# Editing a nanobody against CcmE

The target is CcmE, a bacterial heme chaperone involved in cytochrome c maturation. Its site spans several strands, nearby loops and a helical stretch, mixing nonpolar and charged side chains.

Target sequence: MMRLRARYWLGGLALGGFIALGISALESTAVPYVSIGEAVRSGARVQVKGTWVREIPPVYESQANLFRFVLQDEHGDRIPVVYAGAKPNNFELAESIVVRGRVIQGELHAEHILMKCPSKYEGGAPLPQ

Starting nanobody: QVQLQESGGGSVQPGGSLTLSCAASGYTLAFYDMGWFRQAPGKENEGVAAIRAGGGRTTYADSVKGRFTISRDNAKDTVYLRMNSLKPEDTAIYYCASGIWFYSRSGYYIYWGQGTQVTVSS

Backbone model:
């Protein structure tokens, strides 16, 4: 009955593969919230919460399809943000912005821009309970 | 690639004036804090003047306050340092720098020019 050792070996490989996939999925979803200073120092994929600096108008570079603005965090530090895409809808109305990305050479390169807008500007309220 | 190039240095007699220019290429200068630094022979690099991206606020070292003026022209991607009432102790290599804005003013300056010599002697 040599098939029992083969079953354990195959089960071990399957379990090991599943654990590795689970670890990879957790790492890809666990992006920490950090200050601009921490983002600059680490260079890692992070999330930075802040607001748009209205004194510096945002720029859309149509030739490169790049949207640029300056983000200010809760500590008052500022960093230029670069996003490969158009200006998000309602960008100027956002109460707060979360940028997920990494800092490269003094710029926060955004993968995603998440915005919290005033509730009166949210589309489609849910049906009443 | 980001480049900063200083110009306008030279020799001048005490009491004279010079205006330094710093031309930026490869980025939008309006988004960054800009500063001028100097290094005299045998001395450490010191901050001379800075101008913020937002609001255009300026700061100066005590040794140059009232004599030097920093300004920017974002349409030309250029920063200026107008130096009046120059003294021999202003003799140094002057560097333009750009960086991200930190509330502390401790200077997170990422890009630096190659420098321009200013000499004040009789």
């Amino acid at each position: 009955m040599m098939r029992l050792r083969a079953r354990y070996w195959l089960g071990g490989l399957a379990l090991g593969g599943f654990i590795a996939l689970g670890i990879s999925a957790l790492e890809s979803t666990a992006v920490p919230y950090v200050s601009i200073g921490e983002a600059v120092r680490s260079g890692a994929r992070v999330q930075v919460k802040g607001t748009w600096v209205r004194e510096i108008p945002p720029v859309y570079e149509s030739q490169a399809n790049l949207f640029r603005f300056v983000l200010q965090d809760e500590h008052g530090d500022r960093i230029p943000v670069v996003y490969a895409g158009a200006k998000p809808n309602n960008f100027e109305l956002a109460e707060s912005i979360v940028v997920r990305g990494r800092v490269i050479q003094g710029e926060l390169h955004a993968e995603h821009i998440l915005m919290k807008c005033p509730s009166k500007y949210e589309g489609g309220a849910p049906l009443p309970q | 690639q980001v480049q900063l190039q200083e110009s306008g240095g030279g020799s001048v007699q005490p009491g004279g004036s010079l205006t330094l220019s710093c031309a930026a290429s490869g980025y939008t200068l309006a988004f960054y804090d800009m500063g001028w630094f100097r290094q005299a022979p045998g001395k450490e690099n010191e901050g001379v003047a800075a101008i913020r991206a937002g609001g255009g606020r300026t700061t100066y070292a005590d040794s140059v306050k009232g004599r030097f003026t920093i300004s920017r022209d974002n349409a030309k991607d250029t920063v200026y340092l107008r130096m009046n009432s120059l003294k021999p102790e202003d003799t140094a290599i002057y560097y333009c720098a750009s960086g991200i804005w930190f509330y502390s003013r401790s200077g997170y300056y990422i890009y630096w020019g190659q420098g321009t010599q200013v000499t004040v002697s009789s």

Nothing here was tested in a laboratory: all structures and effects on binding are model predictions. Numbering is sequential along each chain, not by an antibody scheme. Edits are always in the nanobody, whose binding loops are CDR1, CDR2 and CDR3. Each mutant is built on and compared with the current lead, initially the starting nanobody.

## Mutant 1

Q: I110, in CDR3, only grazes target Q105 and G106. What does I110T do?

A: It is predicted to boost binding and becomes the current lead. T110 rests against target Q105, and binder F102 gains contact with target I36. A smaller, polar side chain may suit the neighboring glutamine better.

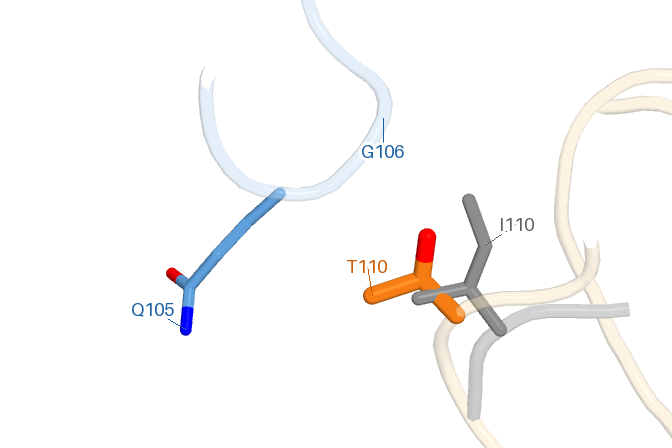
I110T beside target Q105 and G106, with the old side chain gray, the new one orange and target residues blue. Throughout, dashed lines are the polar contacts of just the one model drawn; the description keeps to bonds found in a majority of the models.

## Mutant 2

Q: G54, in CDR2, brushes target I56, while F102, in CDR3, lies against target I36, G37 and D77. How do G54F and F102H fare together?

A: The pair is predicted to be very harmful and is dropped. The model cannot place the nanobody reliably. Histidine may be too polar for the helix surface, though the added bulk at 54 could also be responsible.

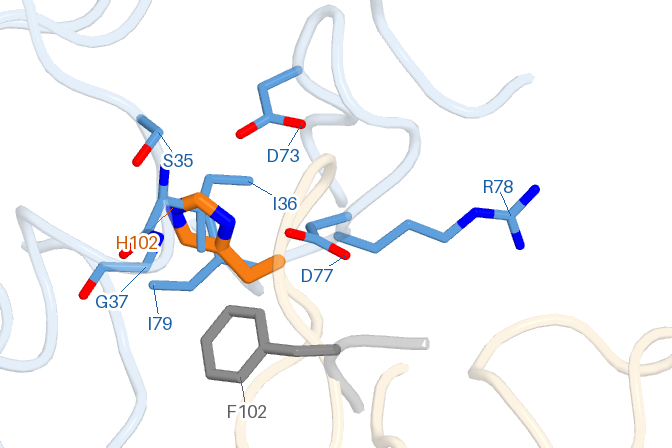
F102H laid onto the earlier design's pose, near target I36, G37 and D77.

## Mutant 3

Q: F31, in CDR1, nestles among target I56, V59, R68, V70 and P80. What follows from F31A?

A: This mutant is predicted to bind far more weakly and is discarded. No trustworthy binding arrangement emerges. Alanine probably leaves this largely nonpolar patch unfilled.

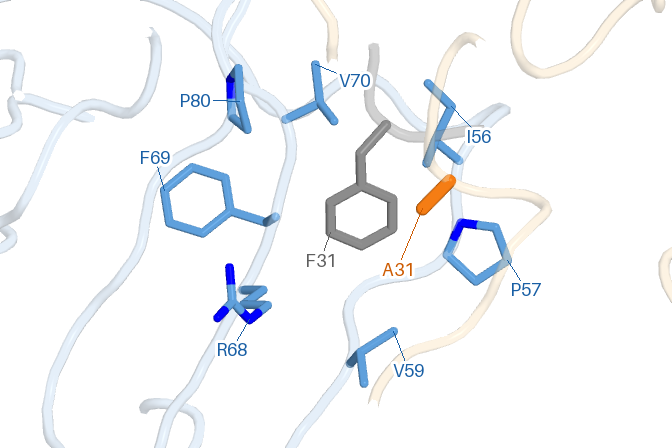
F31A with target I56, V59, R68, V70 and P80.

## Mutant 4

Q: In CDR3, I100 contacts target I79 and G106, and Y108 covers target V40. What is the effect of I100T with Y108K?

A: The combination is expected to reduce affinity, so the current lead stays. The nanobody repositions: T100 meets target P80 and G106, and K108 finds no lasting partner. Binder W101 settles against target D77 and R78, but binder R52 and A53 lose hydrogen bonds to target G76 and R78. Both edits put polar groups by nonpolar surfaces, so either could contribute.

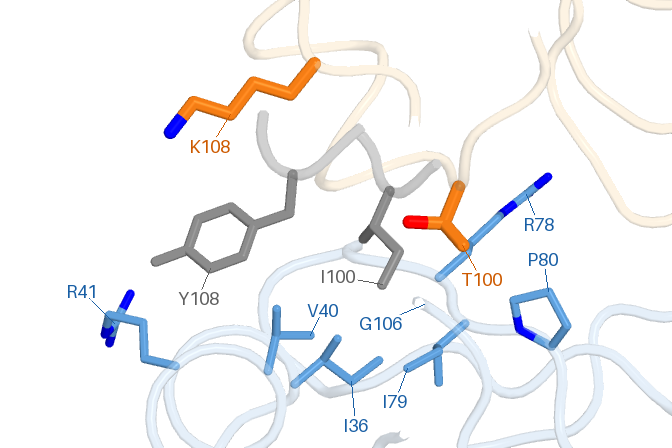
I100T and Y108K near target V40, I79, P80 and G106.

## Mutant 5

Q: Y32, in CDR1, touches target P80 and hydrogen-bonds to target E107, while Y108 covers target V40. What happens with Y32G and Y108D?

A: They are predicted to diminish binding sharply and are not kept. The complex becomes too uncertain to read. Losing the side chain at 32 and placing a charge near valine are both plausible causes.

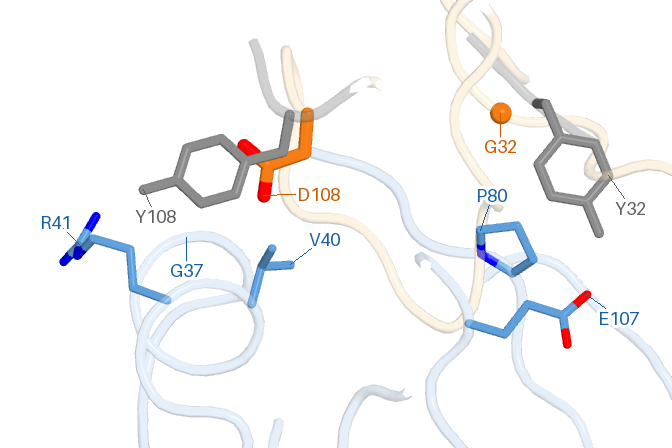
Y32G and Y108D laid onto the earlier design's pose, near target V40, P80 and E107.

## Mutant 6

Q: F31 occupies the patch around target V70, and I100 contacts target I79 and G106. What comes of F31V plus I100P?

A: The mutant is predicted to bind much more weakly and is set aside. Its placement on the target is unreliable. Valine may be too short for the patch, and proline may distort CDR3.

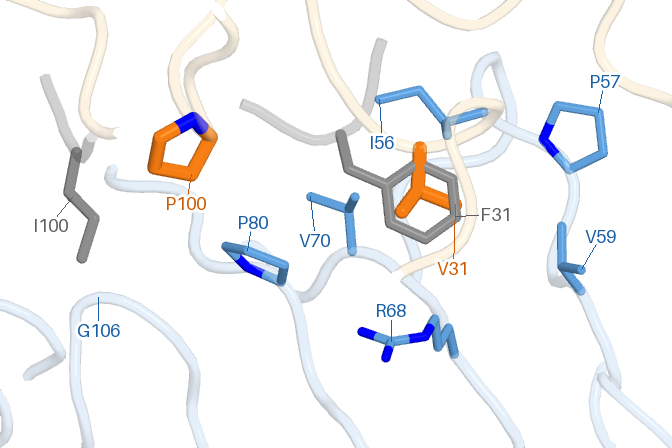
F31V and I100P with target I56, V59, V70, P80 and G106.

## Mutant 7

Q: Y32 meets target P80 and E107. In CDR3, Y103 skims target H75 and D77, and Y109 has no regular partner. How do Y32H, Y103I and Y109P perform?

A: Together they are expected to enhance affinity, and all enter the current lead. H32 lies against target P80 and E107, while P109 stays clear. I103 contacts target G76 and D77, hydrogen-bonding to D77 through its backbone. Binder Y111 gains packing and a hydrogen bond with target Q105, though binder F31 loses target P80 and binder A53 its bond to target R78. A better-seated CDR3 may explain the gain, but no single edit can be credited.

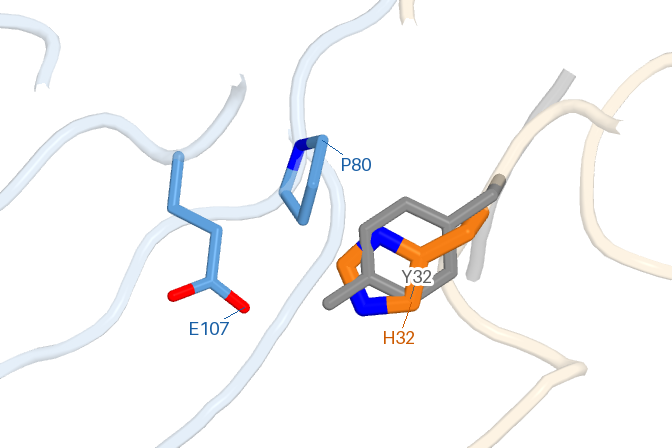
Y32H beside target P80 and E107.

## Mutant 8

Q: F31 now touches target I56, V59, R68 and V70, whereas G107, in CDR3, has no consistent contact. What do F31L and G107L do?

A: This pair is predicted to be helpful and is carried forward. L31 fits against target I56, R68, F69 and V70, while L107 remains unengaged. Binder T28 gains a hydrogen bond to target E61, and binder T110 moves from target Q105 to G106. Binder F102 loses target V40, and binder Y111 a hydrogen bond to target Q105. Leucine seems large enough for the patch, although L107 could be helping indirectly.

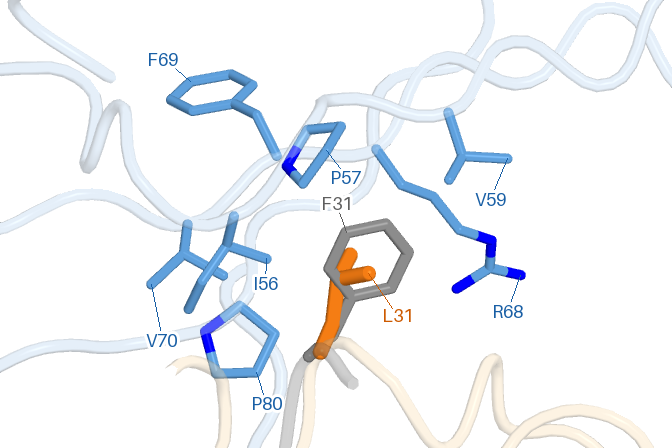
F31L among target I56, V59, R68, F69 and V70.

## Mutant 9

Q: A30, in CDR1, lightly touches target I56. What does A30S change?

A: It is predicted to diminish binding greatly and is rejected. S30 touches target I56 just as lightly, but neighboring L31 loses target I56 and F69. The hydroxyl may disturb CDR1, though the contacts hardly explain so large an effect.

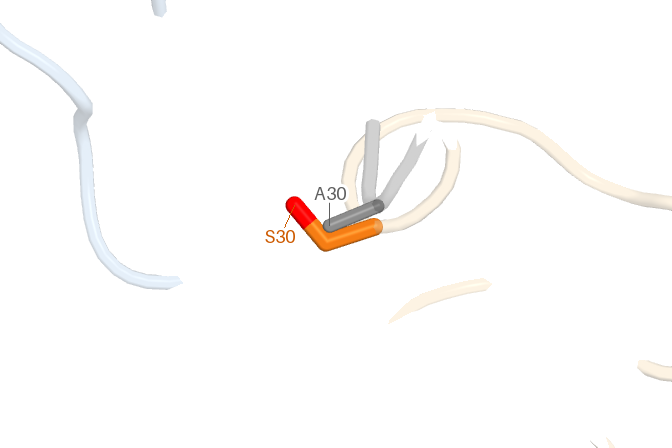
A30S, with no target residue close enough to draw.

## Mutant 10

Q: In CDR1, G26 brushes target R68, and Y27 contacts target E107 and hydrogen-bonds to the backbone of target Q105. F102 lies against target I36, G37 and D77. How do G26D, Y27Q and F102G fare?

A: The trio is predicted to be highly harmful, leaving the current lead unchanged. D26 still only brushes target R68, Q27 disengages, and G102 scarcely reaches target D77. Binder I103 loses its bond to target D77, and binder Y108 leaves target V40. Removing both aromatic rings probably strips support from both loops.

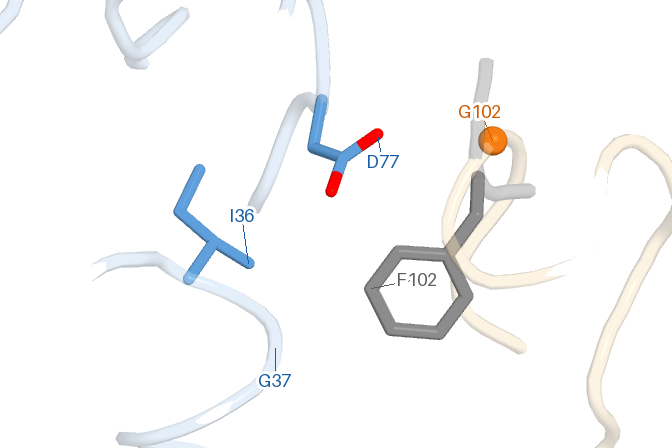
F102G near target I36, G37 and D77.

## Mutant 11

Q: G54 grazes target I56, F102 contacts target I36, G37 and D77, and Y111, in CDR3, rests on target Q105. What results from G54F, F102P and Y111P?

A: The mutant is predicted to bind more weakly and is not adopted. The nanobody sits differently, with F54 against target I56 and P57 and neither proline engaged. Binder R105 gains a salt bridge to target D77, and binder L31 and Y108 reach target P80 and G106, respectively. However, L31 loses target I56 and F69, and binder I100 loses target I79. The new contacts apparently cannot offset the losses.

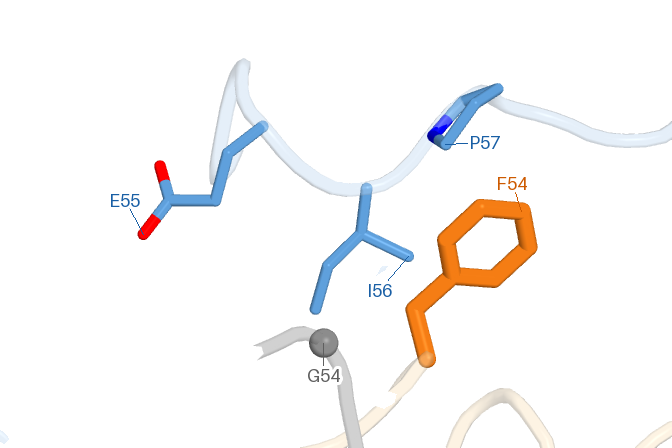
G54F beside target E55, I56 and P57.

## Mutant 12

Q: L31 fits against target I56, R68, F69 and V70. What does its isomer do in L31I?

A: The edit is expected to reduce affinity severely and is dropped. The model finds no convincing way to dock this mutant. Shape probably matters: isoleucine, like valine, branches right beside the backbone, whereas leucine and phenylalanine branch farther out.

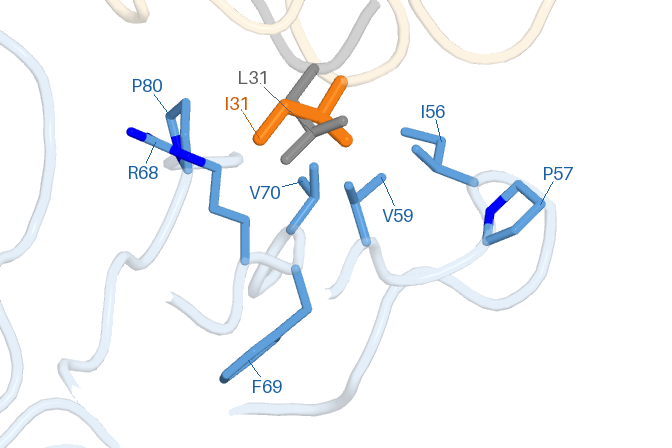
L31I with target I56, R68, F69 and V70.

## Mutant 13

Q: W101, in CDR3, holds no persistent target contact in the current lead. What is the effect of W101L?

A: It is predicted to boost binding and is kept. L101 is equally unengaged. Binder T110 regains target Q105, while binder T28 loses its bond to target E61 and binder L31 loses target I56 and F69. These contacts do not explain the gain, and the same L31 losses accompanied the opposite outcome with A30S.

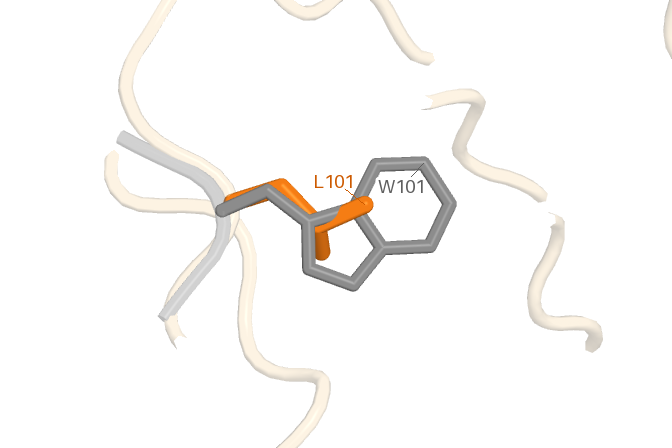
W101L, with no target residue near enough to show.

## Mutant 14

Q: R57, in CDR2, has no regular target partner, and Y108 covers target V40. How do R57S and Y108K turn out?

A: They are predicted to be very harmful and are discarded. Neither new residue engages the target. Binder F102 loses target G37 and D77, and binder I103 loses its bond to D77. Y108 may brace this part of CDR3, though R57S could share responsibility.

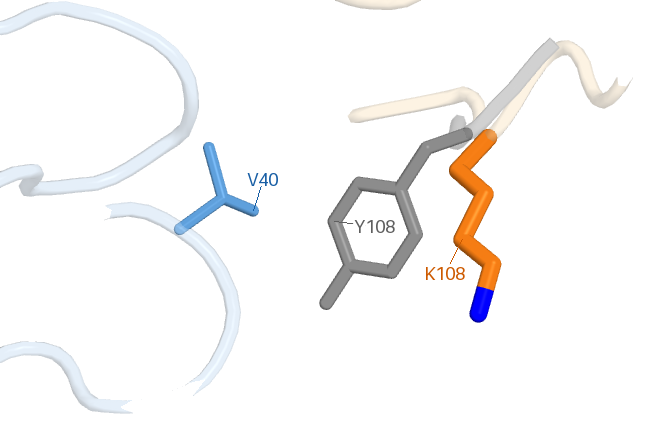
Y108K near target V40.

## Mutant 15

Q: Neither L29, in CDR1, nor R105, in CDR3, touches the target consistently. What do L29F and R105G do?

A: This mutant is predicted to bind more tightly and becomes the current lead. Both new residues stay off the target, but binder T28 and H32 gain hydrogen bonds to target E61 and E107, respectively. The effect is presumably indirect, perhaps through loop shape, and cannot be assigned to either edit.

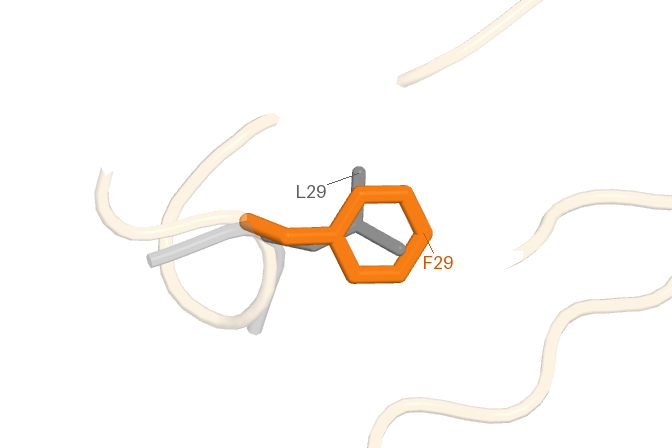
L29F, with no target residue within drawing range.

## Mutant 16

Q: I100 contacts target I79 and G106. What follows from I100V?

A: It is predicted to be harmless but brings no clear gain, so isoleucine stays. V100 keeps the same partners, suggesting that isoleucine's extra carbon adds little.

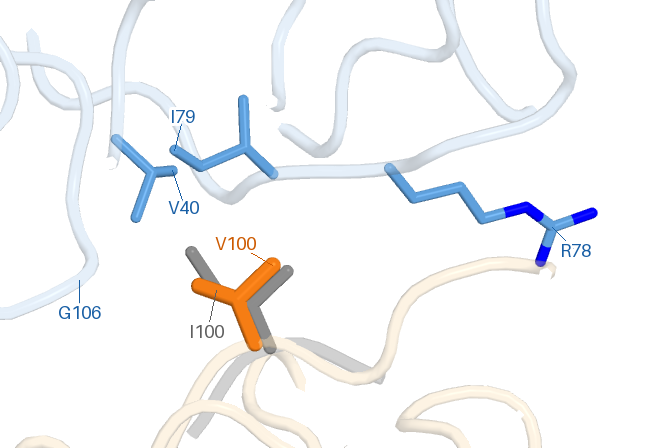
I100V beside target I79 and G106.

## Mutant 17

Q: R52, in CDR2, hydrogen-bonds to the backbone of target G76 and lies against target R78 despite their like charges. Y111 touches and hydrogen-bonds to target Q105. How do R52K and Y111W fare?

A: The pair is expected to reduce affinity and is not retained. K52 only grazes target R78, and W111 touches target Q105 without bonding. Either lost hydrogen bond could matter.

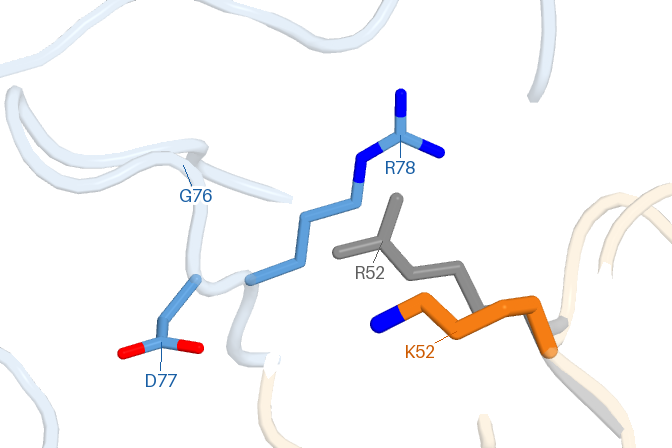
R52K near target G76, D77 and R78.

## Mutant 18

Q: With R52 bonded to target G76 and resting on target R78, what does R52K do alone?

A: It is predicted to diminish binding, so arginine stays. K52 again loses the bond and scarcely meets target R78. Lysine keeps the charge but lacks the flat guanidinium group, which can donate hydrogen bonds while stacking against another arginine. This edit could account for mutant 17's decline, leaving Y111W's effect uncertain.

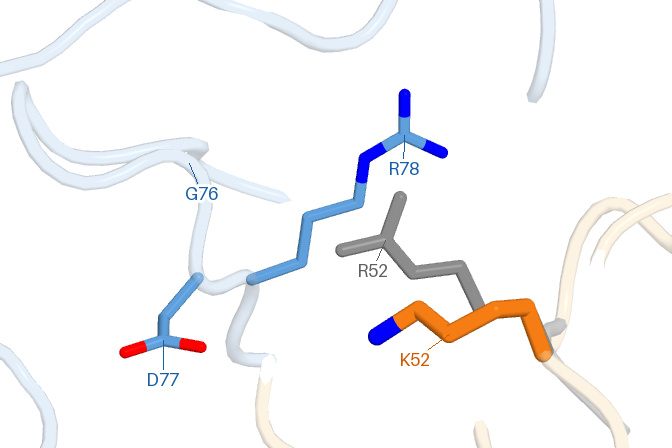
R52K alone, with target G76, D77 and R78.

## What the predictions favor

The best design is mutant 15, carrying L29F, F31L, Y32H, W101L, Y103I, R105G, G107L, Y109P and I110T. It is predicted to bind far more tightly than the start, with a confidently modelled interface.

Final nanobody: QVQLQESGGGSVQPGGSLTLSCAASGYTFALHDMGWFRQAPGKENEGVAAIRAGGGRTTYADSVKGRFTISRDNAKDTVYLRMNSLKPEDTAIYYCASGILFISGSLYPTYWGQGTQVTVSS

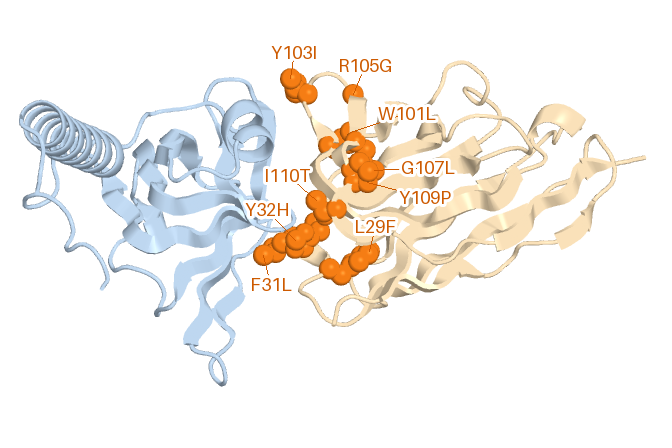
The final complex, with the target pale blue, the binder pale orange and side chains that differ from the start as orange spheres.

In CDR1, the predictions favor leucine or phenylalanine at 31 for the patch formed by target I56, R68 and V70, and alanine over serine at 30. Binder T28 and H32 supply hydrogen bonds to target E61 and E107. In CDR2, they favor arginine at 52, facing target G76 and R78.

In CDR3, they favor isoleucine or valine at 100 against target I79 and G106, and leucine over tryptophan at 101. Aromatic rings at 102 and 108 cover the helix around target I36, G37 and V40, although the evidence for them comes only from combined edits. The backbone of binder I103 bonds to target D77, while binder T110 and Y111 offer polar side chains to target Q105.

The predictions most clearly disfavor alanine or isoleucine at 31, serine at 30 and lysine at 52. More tentatively, they argue against a charge at 108 or losing the phenylalanine at 102.